Antibody variants against a bacterial STAS domain-containing protein

The target, a STAS domain-containing protein: MITAKFENMGTYGIISVEGEVNILNNNEFKSIFNEAFNAGQYKIVVNFSKTTYIDSSAISVIISARNTIVSKNGVITFCNLPVTIEKVFGIIGFKGVVNFFKTIEEAVAFIESK

The starting antibody Fv, numbered sequentially along each chain: VH: QVQLKESGPGLVAPSQSLSITCTVSGFSLSDDGVSWIRQPPGKGLEWLGVIDQFGSTEYNSAFLSRLSISKDNSKSQVFLKMNSLQTDDTAIYYCVRDSSEGMGVWGAGTTVTVSS VL: DVLMTQTPLSLPVSLGDQASISCRSSQSLVYMLGITLLEWYLQKPGQSPQLLIYKVSNRASGVPDRFSGSGSGTDFTLKINRVEAEDLGLYYCFQSASETYTFGGGTKLEIK

Backbone model:
Amino acid sequence: MITAKFENMGTYGIISVEGEVNILNNNEFKSIFNEAFNAGQYKIVVNFSKTTYIDSSAISVIISARNTIVSKNGVITFCNLPVTIEKVFGIIGFKGVVNFFKTIEEAVAFIESK
Amino acid sequence: QVQLKESGPGLVAPSQSLSITCTVSGFSLSDDGVSWIRQPPGKGLEWLGVIDQFGSTEYNSAFLSRLSISKDNSKSQVFLKMNSLQTDDTAIYYCVRDSSEGMGVWGAGTTVTVSS
Amino acid sequence: DVLMTQTPLSLPVSLGDQASISCRSSQSLVYMLGITLLEWYLQKPGQSPQLLIYKVSNRASGVPDRFSGSGSGTDFTLKINRVEAEDLGLYYCFQSASETYTFGGGTKLEIK
């Protein structure tokens, strides 16, 4: 099973992802974003520090979540990308589409400046 | 023009530590990673590790206990530190821009000799 | 770690010949999203290595079209259609699909 959780910090939310995100569990990944949206939170930091694998279904969930967030004038940021995930995002050109930071602290600082 | 330049000690005694500085120009360390690679005399290439644009690292498992890579984006510098050097650590050490399209730009390398 | 086996170790040629270098990996080099992370490098005498091919078959900027890469999974080939004097040197395959990135042992392309 994927381990993912949403924590609402008030002015922003944190989604933490652990393990593999693939076609077998992408509904669980999608449901964590929906949990944040149901709480009315559209300023979101996604922490990838323990994410080991992603596939095209995971990318589709991220793009869909980003589109929803942007439509609500929100902000989505990503942080703590392992080398393996950063490499994938570089290869597919994803770094030009969304904001990435080394640490949660940097990602939160960006969100709070908006 | 993208460039990388290694600066190292040249000669190091056995059991001591190696420190090499890679100074980059023509690209930002916040946009691309840097790999370290060495080549012992008359031998092939050996990848040591990488530091990505976010500062995350991966190391060759054979060096994990004695190797560290760090950087200072504001100084455009990447640092290699290797502990417990032995004579078979004698090599040319390269720093290399590591991007999604491969290792396209290499430094000229710096020779490190480990000898008593 | 992924073992990269190159054959031949030495490849003597005449200028204008076609040359073919093989690289076999001990496990699949297919990475996330189906991307295969296999590269080829040339080290000319007295120089730093230079990138020729990335992702199996993509030529790096400035690399002549006489160089081509092919293969999949664990078996890969670099082909040089008409060898020129500037092509002589050591060729390395390289994988970055695993935690420890590894080079092949090298193939020396040299004049007969």

All structures and binding effects here are computed, not measured.

Is a variant with light Y31D and L37G a tighter or a looser binder than the starting design, our first reference? Light Y31 rests against target T84, K87 and V88 and hydrogen-bonds to the T84 backbone; light L37 touches K87.

Prediction: Much looser. No reliable pose emerges. Losing two sizeable side chains probably leaves this helix poorly covered, though their effects cannot be separated.

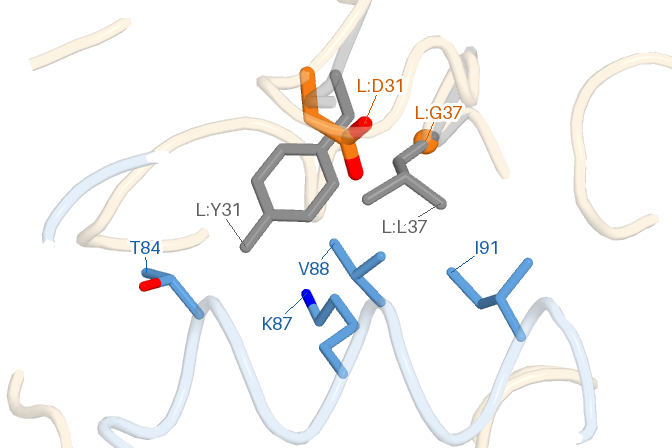
Light Y31D and L37G overlaid on the reference pose near target T84, K87, V88 and I91, with old side chains gray, new ones orange and target residues blue. Each close-up shows one of several predicted models, with close polar atoms joined by dashes; the description keeps to bonds found in a majority of the models.

Are heavy F54L and light Y31F likely to hurt the interaction? Heavy F54 lies against target E86 and F100, while light Y31 meets T84, K87 and V88.

Prediction: No, they should help, and this variant becomes the reference. Heavy L54 additionally reaches target F101; light F31 gives up the hydrogen bond but gains I91. Broader nonpolar contact may explain the gain, which belongs to the pair.

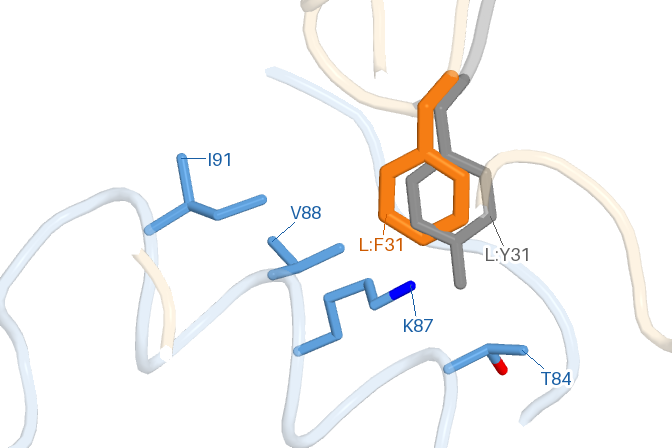
Light Y31F with target T84, K87, V88 and I91.

What is the expected effect of heavy E58D with light I35R? Heavy E58 contacts target V83, and light I35 contacts I91.

Prediction: Greatly diminished binding, with no dependable pose. Arginine's charge may suit the hydrophobic I91 poorly, but the shortened acid could also contribute.

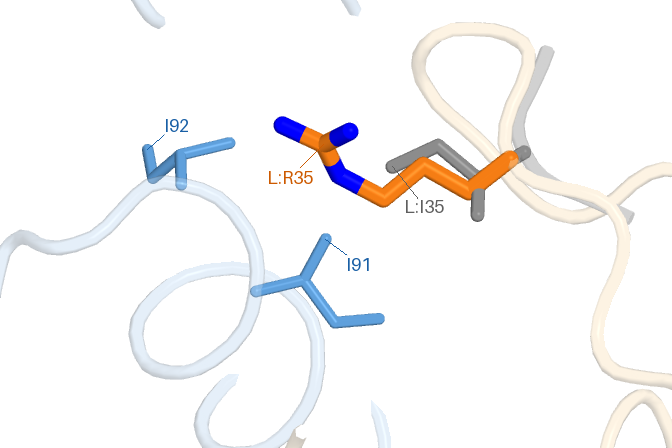
Light I35R overlaid on the reference pose near target I91 and I92.

What happens with light I35V and Y101G? Light I35 sits against target I91, and light Y101 hydrogen-bonds to K87.

Prediction: Binding is roughly unchanged, so the reference stays. Valine only grazes I91, glycine makes no lasting contact, and K87 also loses its contact with light L37 and a hydrogen bond from light S96. These interactions appear dispensable.

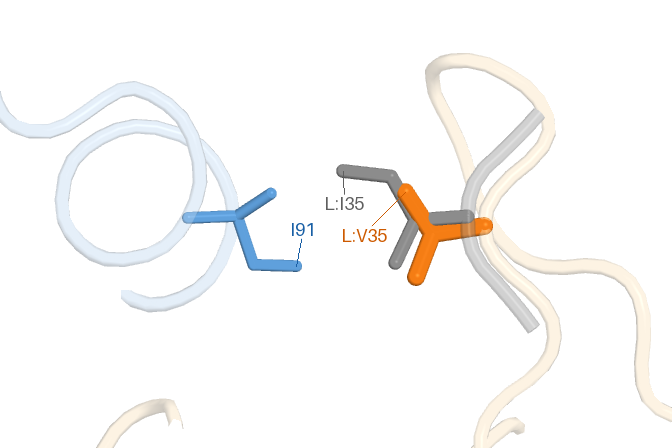
Light I35V with target I91.

How is binding affected by heavy G55Y? The glycine's backbone hydrogen-bonds to target K102.

Prediction: Negatively. Tyrosine leans against K102, but the hydrogen bond disappears. The loop may need a backbone shape that glycine adopts more easily.

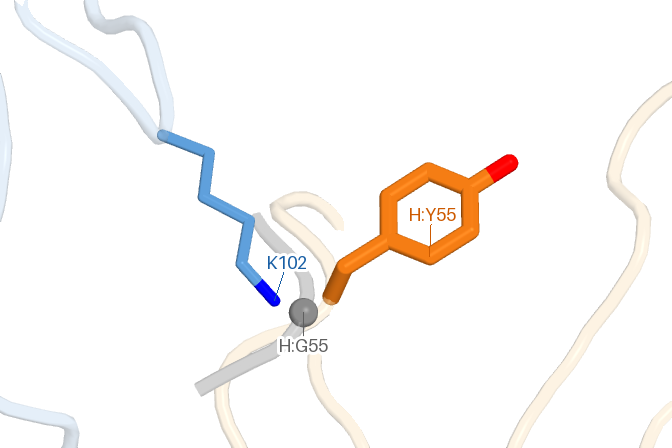
Heavy G55Y with target K102.

Do heavy L54Y and light L33Y make the antibody stick better? Heavy L54 touches target E86, F100 and F101; light L33 touches D55, S56 and V88.

Prediction: No, binding becomes much worse. Heavy Y54 misses F101, and light Y33 trades D55 and V88 for I59 and I92. Light F31 also loses I91, and light L37 loses K87. Either ring may be too bulky for its site.

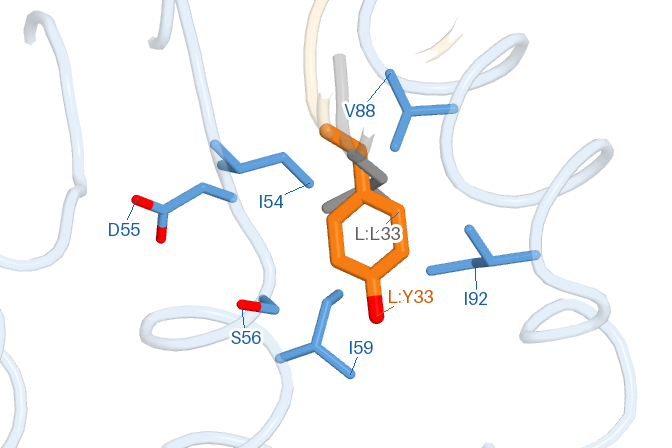
Light L33Y with target D55, S56, I59, V88 and I92.

Is the heavy D52L variant tighter or looser than the reference? Heavy D52 lies against target E86, putting two negative charges close together.

Prediction: Much tighter, making this the new reference. Leucine contacts E86 and K87, heavy L54 gains a backbone hydrogen bond to E86, and heavy D31 and Q53 reach K95 and F100, respectively. Some contacts lapse, including heavy G55's bond to K102. Relief of charge repulsion probably lets the loop settle around E86.

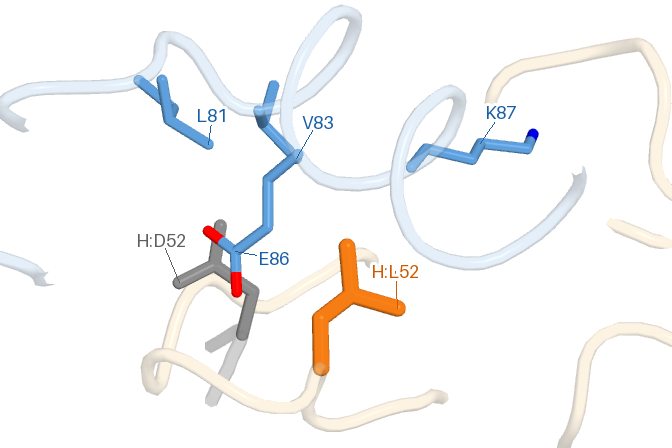
Heavy D52L with target L81, V83, E86 and K87.

Are light I35L and S98Y likely to hurt? Light I35 contacts target I91, whereas light S98 only brushes K87.

Prediction: No, the interaction probably stays the same, and neither change is kept. Leucine skims I91 and I92, and tyrosine scarcely meets K87, so neither seems to add useful contact.

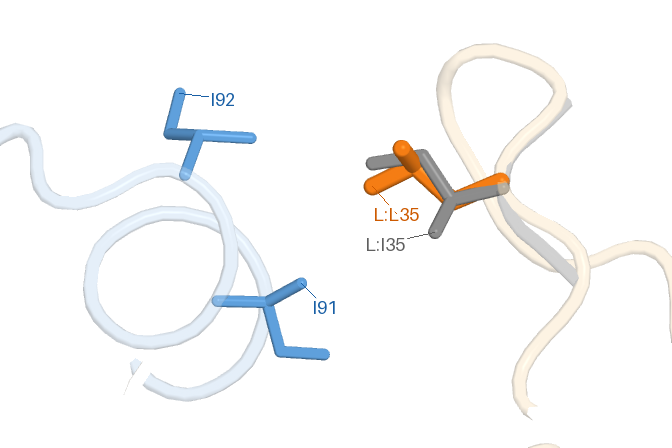
Light I35L with target I91 and I92.

What effect is expected from heavy E58L? In the reference, this glutamate rests on target V83 and forms a salt bridge with K87.

Prediction: Enhanced binding, and the change joins the reference. Leucine keeps the V83 contact without the salt bridge. A hydrophobic partner for valine is apparently worth more than that ion pair.

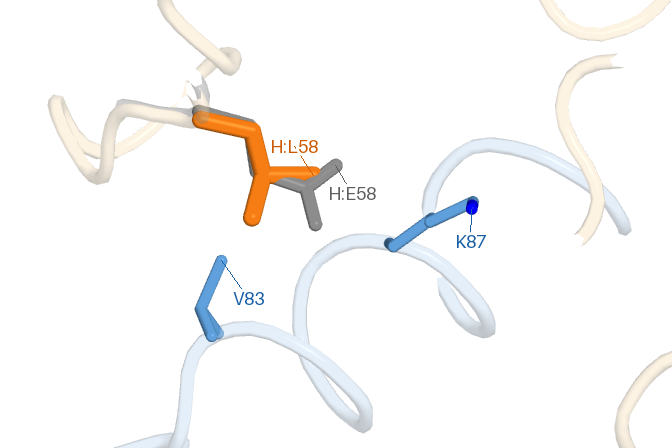
Heavy E58L with target V83 and K87.

What happens if we choose light F31W? The phenylalanine lies against target K87, V88 and I91.

Prediction: Little changes, and phenylalanine stays. Tryptophan touches the same residues, while light M32 loses target I85 and light L33 loses I92. The larger ring seems tolerated but offers no advantage.

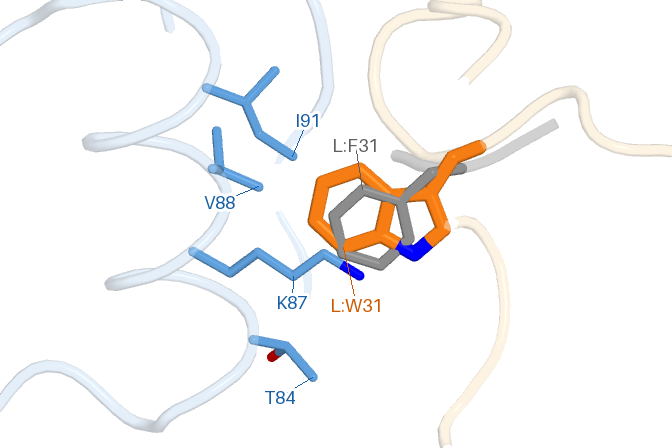
Light F31W with target T84, K87, V88 and I91.

How does heavy L54I affect binding? The leucine now nestles among target L81, E86, F100 and F101, with its backbone hydrogen-bonded to E86.

Prediction: Negatively. Isoleucine keeps all these contacts, and heavy Q53 even gains a backbone bond to E86, so contacts do not explain the loss. Branching nearer the backbone may fit less comfortably.

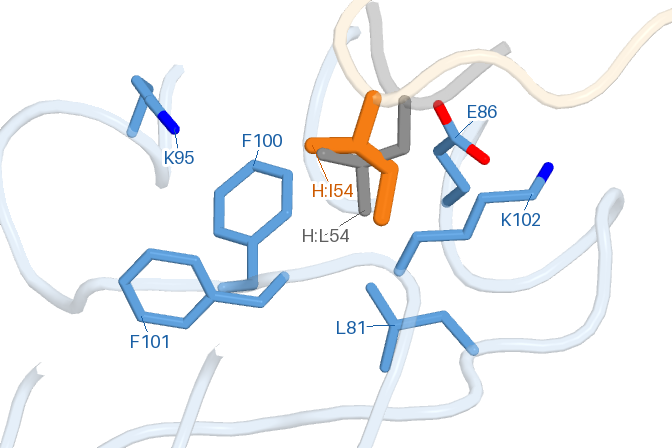
Heavy L54I with target L81, E86, F100 and F101.

Does heavy L54F, restoring the starting residue, improve on leucine's grip of target L81, E86, F100 and F101?

Prediction: No, binding becomes much worse. Phenylalanine holds E86 and F100 but misses L81 and F101; heavy Q53 also loses F100, and light L33 loses I92. The flat ring probably cannot sit as leucine does, suggesting that F54L contributed to the earlier paired gain.

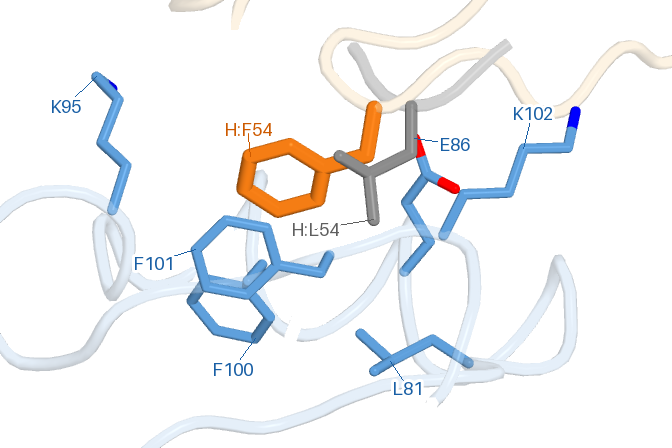
Heavy L54F with target L81, E86, F100 and F101.

Is a variant with heavy S56N and light F31D tighter or looser? Heavy S56 touches target V83 and hydrogen-bonds to E86; light F31 covers K87, V88 and I91.

Prediction: Looser. Asparagine retains serine's contacts and adds a bond to the L81 backbone, but aspartate only grazes I91. Nearby hydrogen bonds also rearrange. Losing the ring is the likelier cause, though neither change is tested alone.

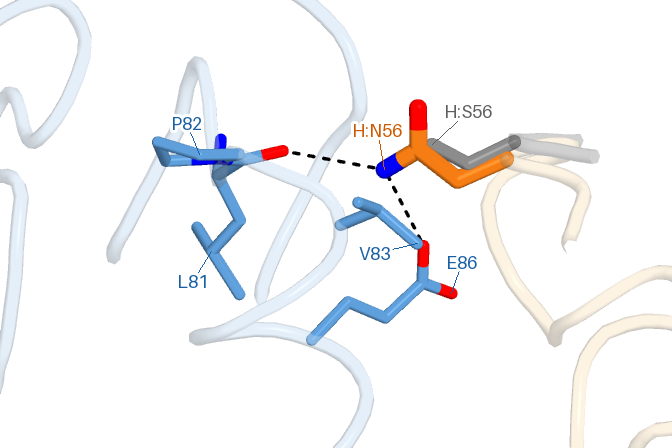
Heavy S56N with target L81, V83 and E86.

Is heavy G55P likely to hurt the interaction? The glycine's backbone now hydrogen-bonds to target E86.

Prediction: Yes, it likely does. Proline's backbone bonds to K102 instead, heavy L52 loses K87, and light M32 loses target I54. Proline lacks an amide hydrogen and restricts the backbone; as with tyrosine, the loop may miss glycine's freedom.

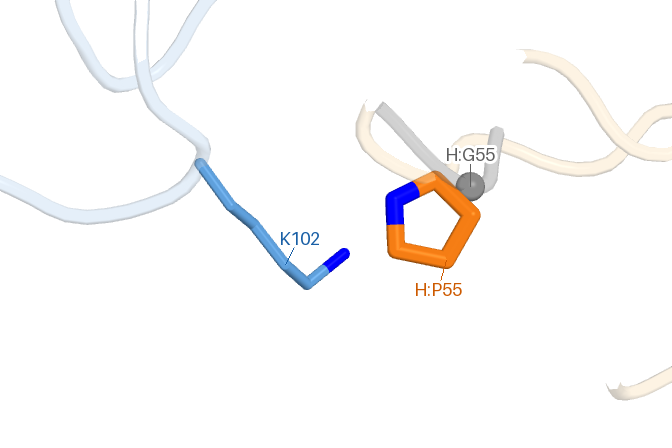
Heavy G55P with target K102.

What is the expected effect of heavy L54F together with light A60F? Heavy L54 contacts target L81, E86, F100 and F101, while light A60 has no persistent target contact.

Prediction: Diminished binding. Heavy F54 again misses L81 and F101, and light F60 stays clear of the target. The loss is milder than with L54F alone, for reasons the contacts do not reveal.

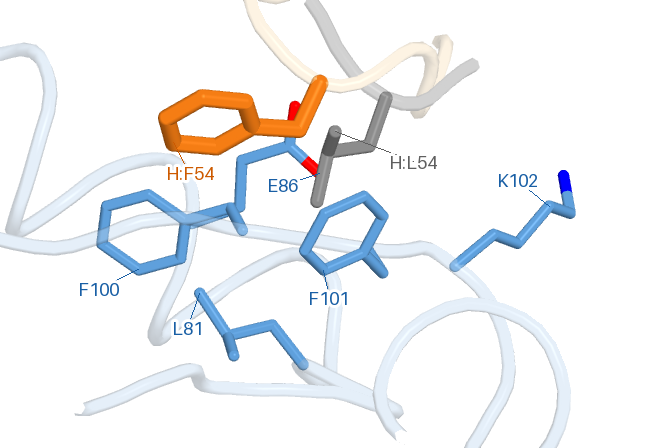
Heavy L54F with target L81, E86, F100 and F101.

What happens with heavy L54R, which replaces the leucine lying among target L81, E86, F100 and F101?

Prediction: Binding gets much weaker. Arginine keeps E86 and F100 and hydrogen-bonds to the F100 backbone, but loses L81 and F101. Heavy Q53 and G55 each lose a bond to E86. A charged group seems a poor substitute for filling this largely hydrophobic site.

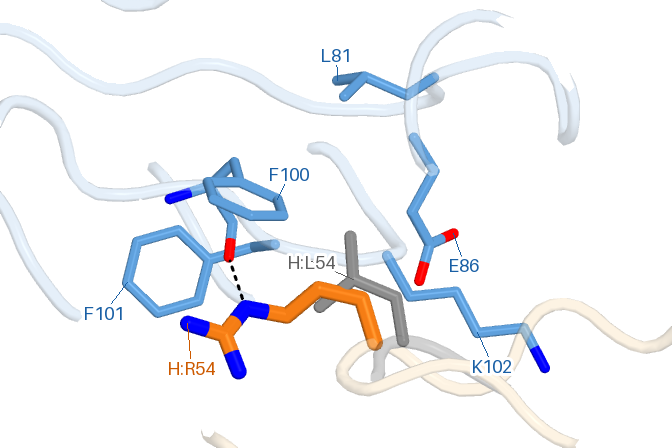
Heavy L54R with target L81, E86, F100 and F101.

The best design carries heavy D52L, F54L and E58L with light Y31F, and is predicted to bind much more tightly than the start: VH: QVQLKESGPGLVAPSQSLSITCTVSGFSLSDDGVSWIRQPPGKGLEWLGVILQLGSTLYNSAFLSRLSISKDNSKSQVFLKMNSLQTDDTAIYYCVRDSSEGMGVWGAGTTVTVSS VL: DVLMTQTPLSLPVSLGDQASISCRSSQSLVFMLGITLLEWYLQKPGQSPQLLIYKVSNRASGVPDRFSGSGSGTDFTLKINRVEAEDLGLYYCFQSASETYTFGGGTKLEIK

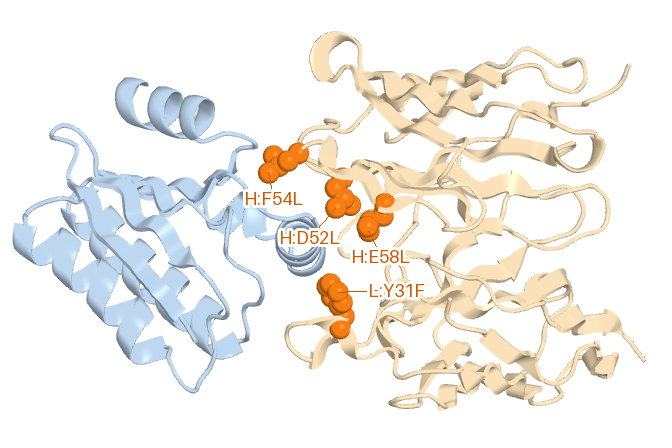
The final complex, with the target pale blue, the antibody pale orange and side chains that differ from the start as orange spheres.

What does this target want from a binder? The predictions favor a heavy CDR-H2 loop that surrounds target E86 with hydrogen bonds and uncharged side chains: leucine at heavy 52 beside E86 and K87, leucine at 54 reaching L81, F100 and F101, glycine at 55, and leucine at 58 against V83. They disfavor an acid at heavy 52, isoleucine, aromatic rings or arginine at 54, and tyrosine or proline at 55.

In the light chain, the predictions favor an aromatic ring at 31 over target K87, V88 and I91, with M32 and L33 retained against the neighboring hydrophobic surface. Light 35 appears to accept isoleucine, valine or leucine. Aspartate at light 31, tyrosine at 33, arginine at 35 and glycine at 37 warrant caution, although each appears only in paired changes. Overall, well-fitted nonpolar contact is predicted to matter more than side-chain hydrogen bonds or a salt bridge to target K87.